# Mutating a nanobody against a head decoration protein

The target is a head decoration protein from Eubacteriales.

Target sequence: MKVEKGKLIKESLNILASEKFTAFTYTVPASKGEMVEGRKIVKAGTILPENDATAKGVLLDDVDVTNGDNLGALIEQGFILKDRLPIAPATEAITALKQITFK

Starting nanobody (both chains are numbered sequentially): QVQLQESGGGLVQAGGSLRLSCAASGTSPPDGPHGWYRQAPGKEREFVAAINSRESGTYADSVKGRFTISRDNAKNTVYLQMNSLKPEDTAVYYCAVWHLRHGRMKYWEYWGQGTQVTVSS

This is the structural model for those sequences.
Amino acid sequence: MKVEKGKLIKESLNILASEKFTAFTYTVPASKGEMVEGRKIVKAGTILPENDATAKGVLLDDVDVTNGDNLGALIEQGFILKDRLPIAPATEAITALKQITFK
Amino acid sequence: QVQLQESGGGLVQAGGSLRLSCAASGTSPPDGPHGWYRQAPGKEREFVAAINSRESGTYADSVKGRFTISRDNAKNTVYLQMNSLKPEDTAVYYCAVWHLRHGRMKYWEYWGQGTQVTVSS
Repeated sequence: MKVEKGKLIKESLNILASEKFTAFTYTVPASKGEMVEGRKIVKAGTILPENDATAKGVLLDDVDVTNGDNLGALIEQGFILKDRLPIAPATEAITALKQITFK
Repeated sequence: QVQLQESGGGLVQAGGSLRLSCAASGTSPPDGPHGWYRQAPGKEREFVAAINSRESGTYADSVKGRFTISRDNAKNTVYLQMNSLKPEDTAVYYCAVWHLRHGRMKYWEYWGQGTQVTVSS
């Protein structure tokens, strides 16, 4: 992330192939978190609620769930770089996520 | 820009109720998610409840069944009805709002000043 003269630019597109996407707020369960340097984190790119036919979207940014469930943004439409995801999307998840193109 | 003003906090006995309000103002009213977080002394801020256009509300496990979040679009205000309050609910409650935009993703995270809720046993 690089800040240019009074403008904060947060790059949250590391899994996105395009800046064209939509997302919705999702309560990320703490049970999906992994310990990372003393914090419990659900990594960006995690398919939620499960990597299967029930998938509703792909997590946009890391979510800290150390203190329990927490809010995140779940991508529902857009273009995602599948090789950058922490776990490859299952065929059933790809089918369920009709508005996402995995490249 | 968005400005958030919380109100409705105070002192209440265990088992009682409070209704928090979060009025949003500014040049562009938020149409994204509204949420409530709380912070007790010596603890990190934690999620309480949120509401967006797709769901009636989502809640942390510790408040589910006791708290209800709602929105009045005409007043651009979000409410948190807190019933069956416990001493563990004592905290400063913060209203927050997110903006998600197409194209280059930018988060517009705005927080209120907080309102104290104290639940006595």

All structures and binding effects here come from computer modelling, not from measurement.

## The three CDR loops

Round 1 tries R54Y in the binder's CDR2. The starting design has no reliable pose, so R54 has no known partner. The modelled interface deteriorates. The tyrosine variant does not settle onto the target either, leaving no contacts to explain the difference, and the start remains the baseline.

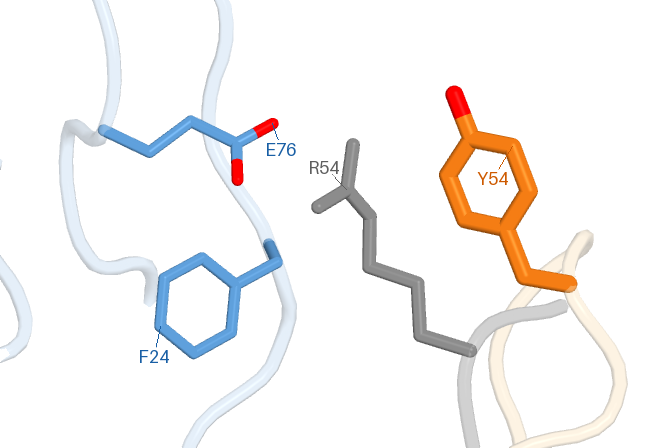
R54Y near target F24 and E76, with the old side chain gray, the new one orange and target residues blue. Only one of the repeated predictions is pictured each time, with dashes for its possible hydrogen bonds; the discussion ignores those that don't recur across predictions.

Round 2 combines P33A in CDR1 with W98F and G103R in CDR3, none of whose original residues has an established contact. The modelled interface improves greatly, and this design becomes the baseline. A pose now emerges, with A33 against target T25 and F98 against target L71, while R103 finds no lasting partner. Smaller side chains at 33 and 98 may let the binder sit closer, but the gain cannot be assigned to any one mutation.

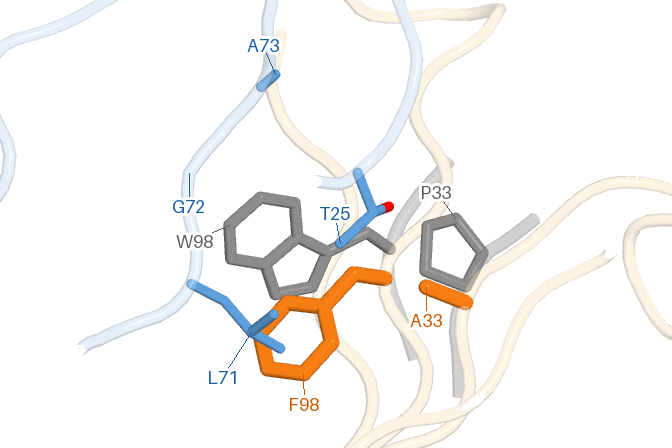
W98F and P33A with target T25, L71, G72 and A73.

Round 3 makes Y107L in CDR3, where the tyrosine has no consistent contact with the target. The modelled interface improves, and L107 is kept. The pose shifts, and the leucine rests on target G72 and A73. Binder L100 and H102 both reach target F21, with H102 also hydrogen bonding to its backbone, while framework F47 leaves target L71. A compact nonpolar side chain probably fits these small target residues better than tyrosine does.

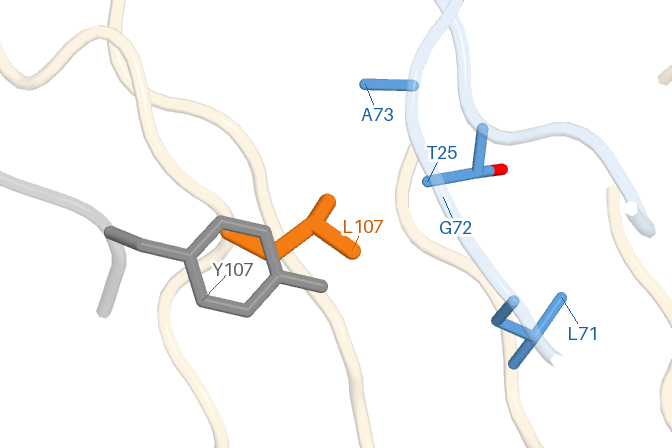
Y107L with target T25, L71, G72 and A73.

Round 4 introduces N52Y, H102Y and L107F together. In CDR2, N52 hydrogen bonds to the side chain and backbone of target T25. In CDR3, H102 holds target F21 and L107 lies on target G72 and A73. The modelled interface deteriorates sharply, and the mutations are discarded. No dependable pose remains. Larger rings at three contact sites may crowd the surface, though their separate effects are unknown.

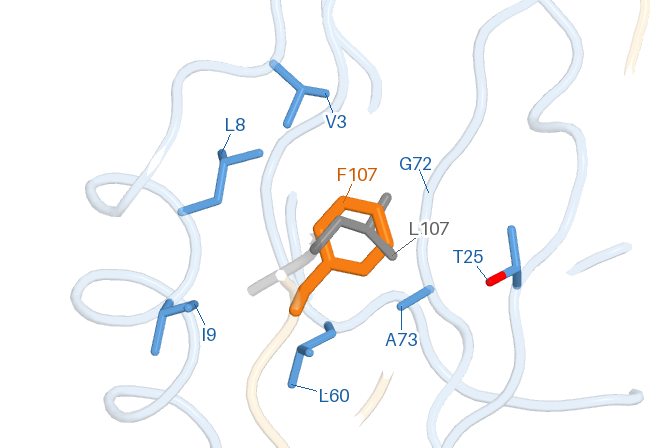
L107F with target residues including L60, G72 and A73.

## CDR2 beside target F24 and E76

Round 5 tests R54L. In the baseline, this arginine lies against target F24 and forms a salt bridge with target E76. With leucine, the modelled interface deteriorates. L54 keeps neither contact, and binder H102 loses its hydrogen bond to target F21. Leucine is shorter and uncharged, so it likely cannot stand in for either the arginine's reach or its charge.

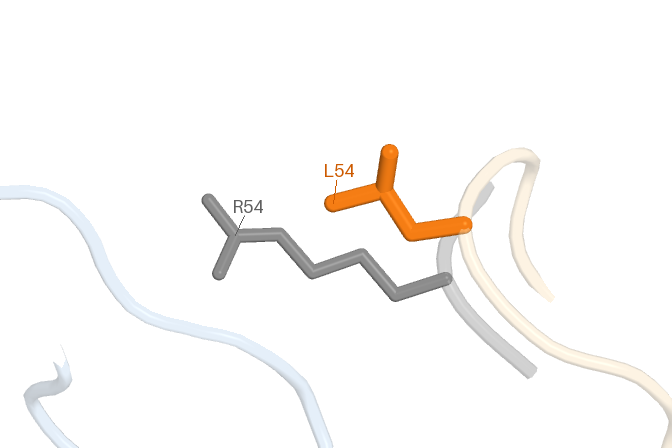
R54L, with the old binder laid onto the new pose and no target residue close enough to draw.

Round 6 replaces the same arginine, partner of target F24 and E76, through R54S. The modelled interface deteriorates severely, so R54 stays. Serine makes no stable contact, which again suggests that the site needs a long, positive side chain. The contacts do not explain why serine costs more than leucine.

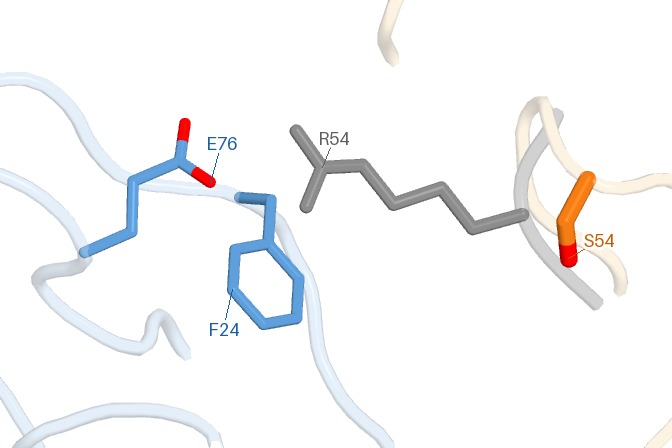
R54S with target F24 and E76.

## CDR3 and the surface from target F21 to L71

Round 7 makes H102Q, at a histidine that leans on target F21 and hydrogen bonds to its backbone. The modelled interface improves, and Q102 joins the baseline. Glutamine preserves both interactions. Elsewhere, binder F47 gains a backbone-to-backbone hydrogen bond with target N67, binder E55 bonds to the backbone of target T27, and binder L107 reaches target L71. Binder N52 gives up its bond to the side chain of target T25, and binder L100 leaves F21. The flexible amide may hold F21 while letting the rest of the binder settle more favorably.

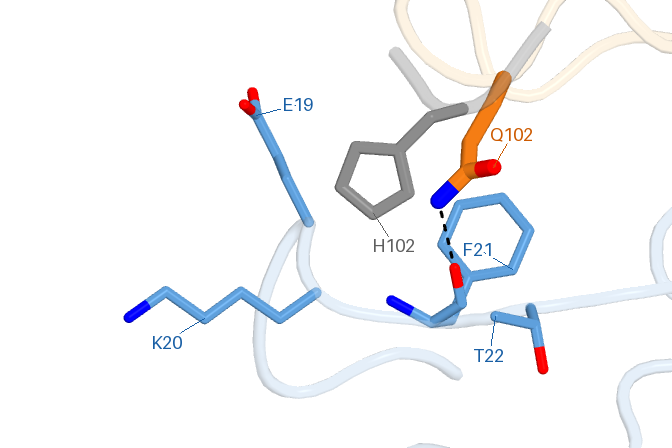
H102Q with target E19, K20, F21 and T22.

In round 8, K106R changes a CDR3 lysine that only grazes target L60 and D61. The modelled interface is essentially unchanged, and K106 stays. Arginine lies against target G6 and L8 and hydrogen bonds to the backbone of target K7. These added contacts near the target's N-terminus seem to bring no net benefit.

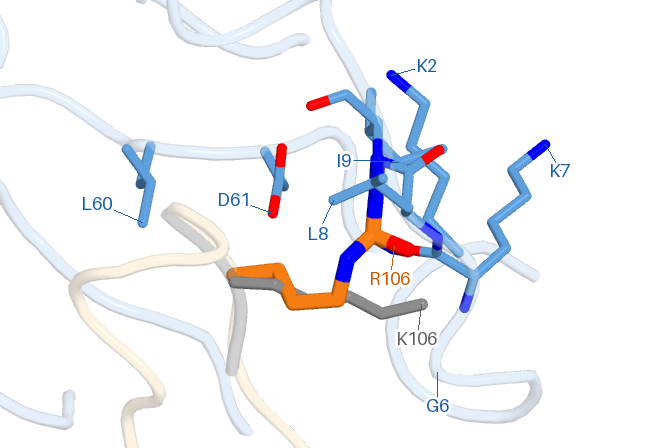
K106R with target G6, K7, L8, L60 and D61.

Round 9 applies F98D to the ring that rests on target L71. The result is a steep deterioration of the modelled interface, and the mutation is dropped. The binder no longer adopts a reliable pose. Aspartate removes nonpolar surface and would place a charge against a leucine, probably at a high cost in lost hydration.

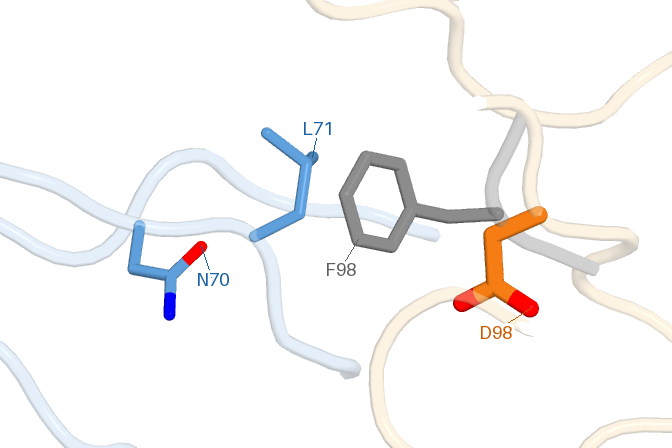
F98D, laid onto the earlier design's pose, with target N70 and L71.

Round 10 brings together A50I in CDR2 with L100F and M105L in CDR3. A50 brushes target T27 and L71, L100 sits on target A23, and M105 spans target L16, E19 and F21. The modelled interface deteriorates markedly, and none of the mutations is kept. In a shifted pose, I50 meets target L71, F100 spreads over target F21, A23, L60 and A73, and L105 touches target L13 and F21. Binder F47 and T58 lose their hydrogen bonds to target N67 and T27. The added bulk may lever the binder away from those partners, but no single mutation can be blamed.

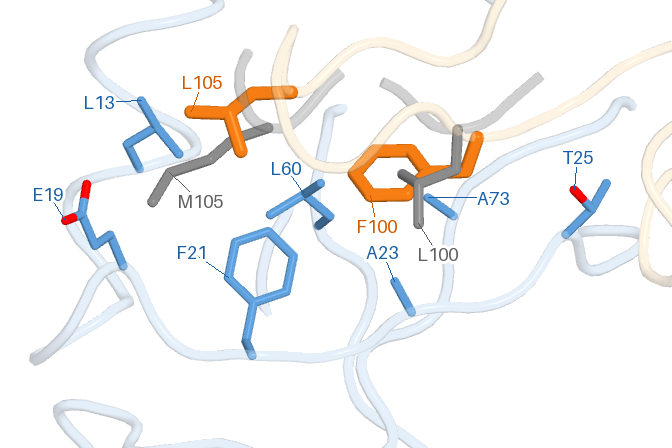
M105L and L100F with target residues including L13, F21, A23, L60 and A73.

Round 11, F98Y, adds a hydroxyl to the ring against target L71. Here the modelled interface deteriorates, and F98 is retained. Tyrosine still touches L71, but binder L107 no longer does, while binder K106 and W108 pick up target E11 and L8. The polar tip may fit poorly in this nonpolar spot and nudge CDR3 aside.

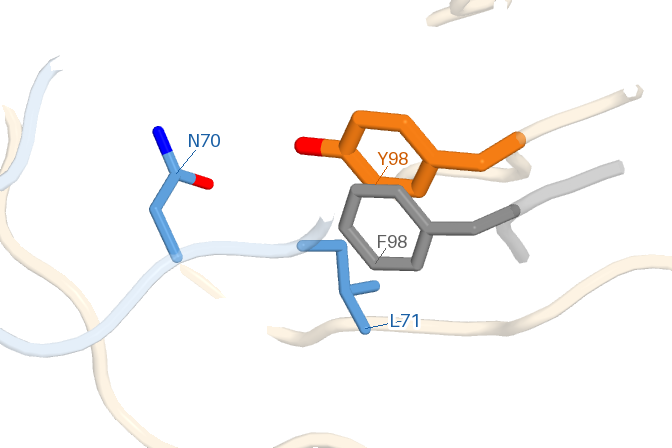
F98Y with target N70 and L71.

Round 12 tries M105R on its own, replacing the methionine that lies across target L16, E19 and F21. The modelled interface improves, making this the new baseline. Arginine keeps only the packing against F21, so the contacts do not account for the gain. A positive charge near target E19 could help, although no salt bridge appears.

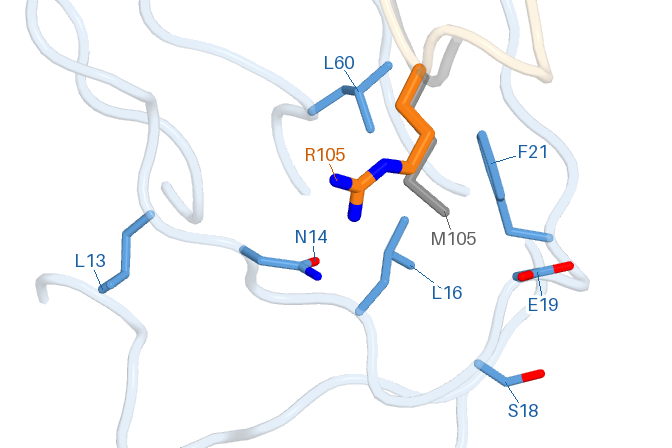
M105R with target residues including L16, E19 and F21.

Round 13 makes F98L, putting an aliphatic side chain in place of the ring on target L71. The modelled interface deteriorates, and the baseline stands. Leucine touches target L71 and G72, and the pose shifts, bringing binder A50 onto L71 and binder L107 onto target A73. Binder E55 loses its packing on target Y26 and its hydrogen bonds to target T27. Together with the aspartate and tyrosine results, this suggests that the site needs phenylalanine's shape as well as its nonpolar character.

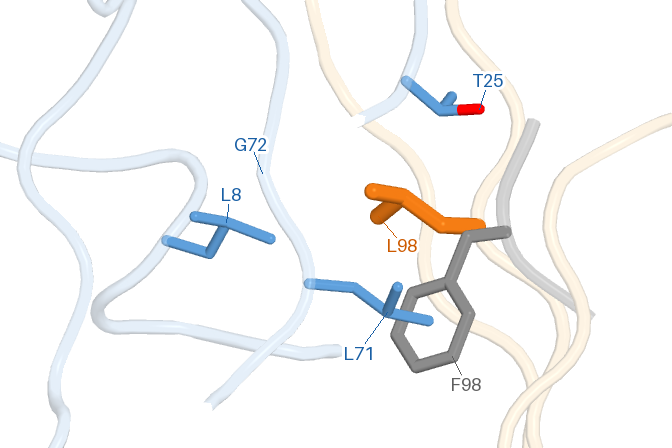
F98L with target L8, T25, L71 and G72.

## The loops along target F21 to T27

Round 14 tests S53E at a CDR2 serine with no regular target partner. The modelled interface holds about level, so the mutation is not adopted. Glutamate hydrogen bonds to the backbone and side chain of target T25, while binder E55 slips off target Y26. The new bonds may simply offset that loss and the cost of shedding water.

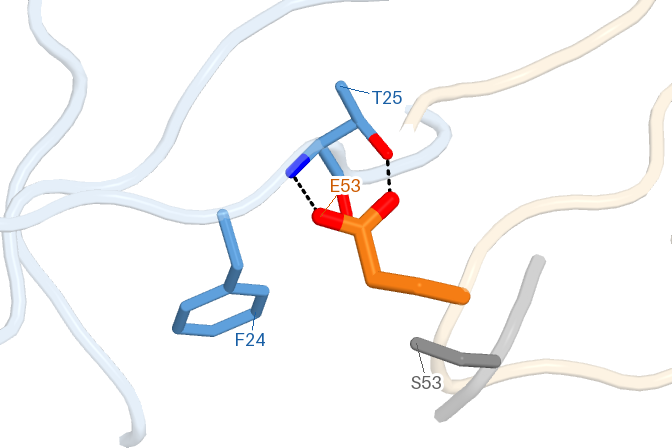
S53E with target F24 and T25.

Round 15 returns to CDR3 with R105L, where the arginine rests on target F21. This mutation makes the modelled interface deteriorate, and R105 stays. Leucine touches both F21 and target E19. Since arginine also outperforms methionine, charge or polarity seems to matter more here than the extent of nonpolar packing.

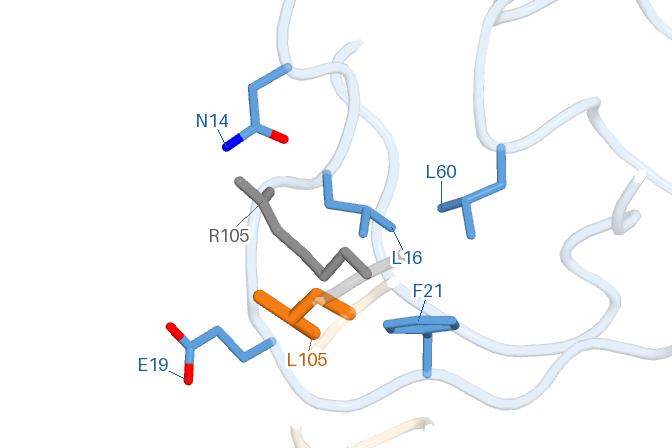
R105L with target residues including L16, E19 and F21.

Round 16 makes N52R in CDR2, whose asparagine hydrogen bonds to the backbone of target T25. The modelled interface deteriorates, leaving N52 in place. Arginine keeps that bond and adds packing on target F24 and T25. Binder A50 gains contact with target L71 as binder A33 loses it, and framework R45 and F47 both lose their backbone hydrogen bonds to target N67. The longer side chain probably gains locally at the framework's expense.

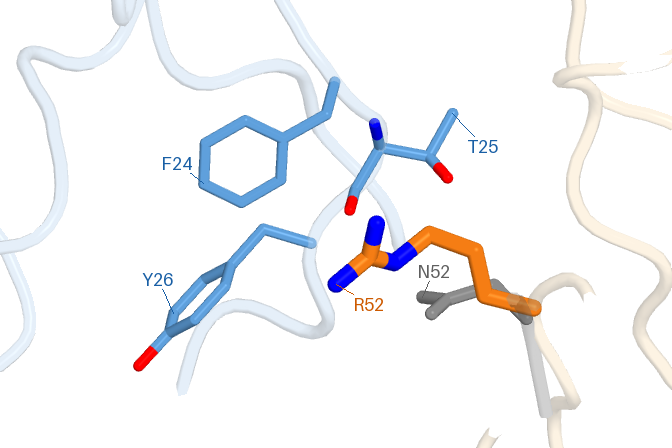
N52R with target F24, T25 and Y26.

In round 17, T58R replaces a CDR2 threonine that sits against target T27 and hydrogen bonds to it. Little changes in the quality of the modelled interface, and T58 remains. Arginine still lies on T27, bonds to its backbone and forms a salt bridge with target D69, while framework E46 loses contact with target N67. The gains and losses appear to cancel.

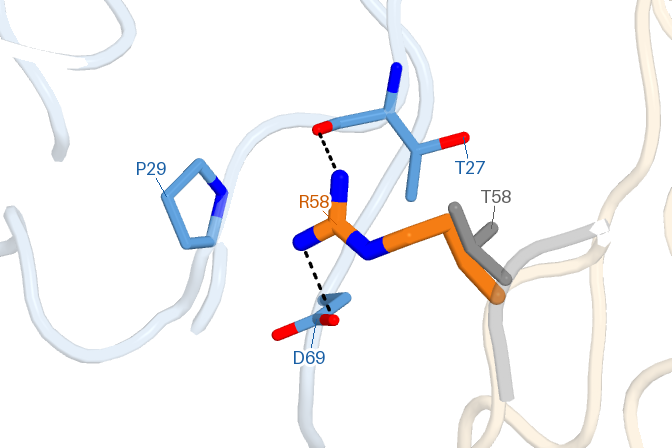
T58R with target T27, P29 and D69.

Round 18 trims the same partner of target T27 through T58S. The modelled interface neither improves nor deteriorates appreciably, and the baseline is unchanged. Serine touches T27 without the hydrogen bond, and binder E55 loses its bond to the T27 backbone. Position 58 seems tolerant of both longer and shorter polar side chains.

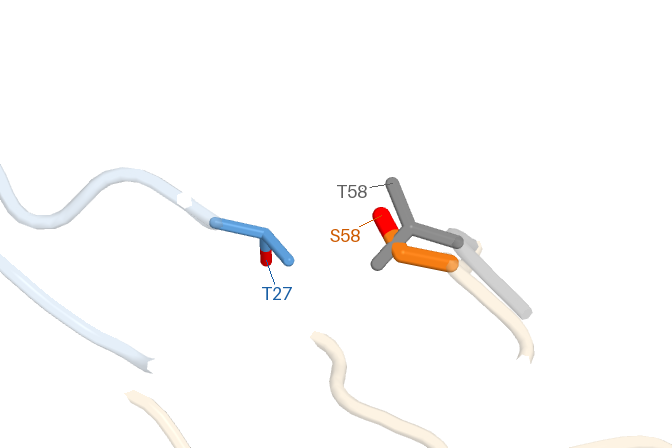
T58S with target T27.

Round 19 places G32Y in CDR1, where the glycine just skims target T25. The modelled interface stays about the same, and G32 is kept. Tyrosine finds no steady partner, and framework R45 loses its backbone bond to target N67. The ring probably lies outside the binding surface.

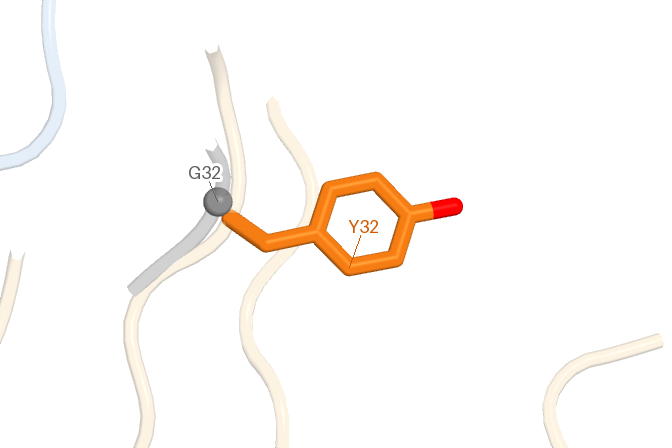
G32Y, with no target residue close enough to draw.

## The whole interface

The best design is the baseline from round 12, carrying P33A, W98F, H102Q, G103R, M105R and Y107L. Its modelled interface is greatly improved over the start, and its pose is predicted with confidence.

Final nanobody: QVQLQESGGGLVQAGGSLRLSCAASGTSPPDGAHGWYRQAPGKEREFVAAINSRESGTYADSVKGRFTISRDNAKNTVYLQMNSLKPEDTAVYYCAVFHLRQRRRKLWEYWGQGTQVTVSS

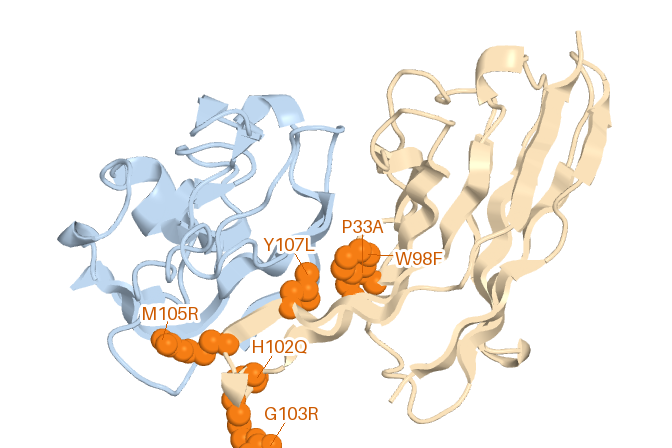
The final complex, with the target pale blue, the binder pale orange and side chains that differ from the start as orange spheres.

The predictions favor a closely fitted nonpolar patch over target L71 and G72, made by binder A33, F98 and L107. Phenylalanine does better at 98 than leucine, tyrosine or aspartate, and leucine does better at 107 than tyrosine. Nearby, binder L100 covers target A23. Around target F21, the predictions prefer long polar side chains: glutamine at 102 to bond to the backbone, and arginine at 105.

In CDR2, they favor arginine at 54, which reaches target F24 and E76, and the short amide of N52 at the backbone of target T25. Binder E55 holds target Y26 and T27. The framework contributes too, although it is never mutated here. Y37 bonds to target N70, E44 pairs with target R39, and residues 44 to 47 line target N67, with F47 also covering target T27, G68 and D69.

Binder positions 32, 53, 58 and 106 tolerate the mutations tried without a predicted gain. The changes to avoid are a short or uncharged residue at 54, a polar group at 98, arginine at 52, leucine at 105, and several bulkier residues at once on the contact surface. New contacts alone do not make a better predicted binder, especially when they cost the hydrogen bonds to target T27 and N67.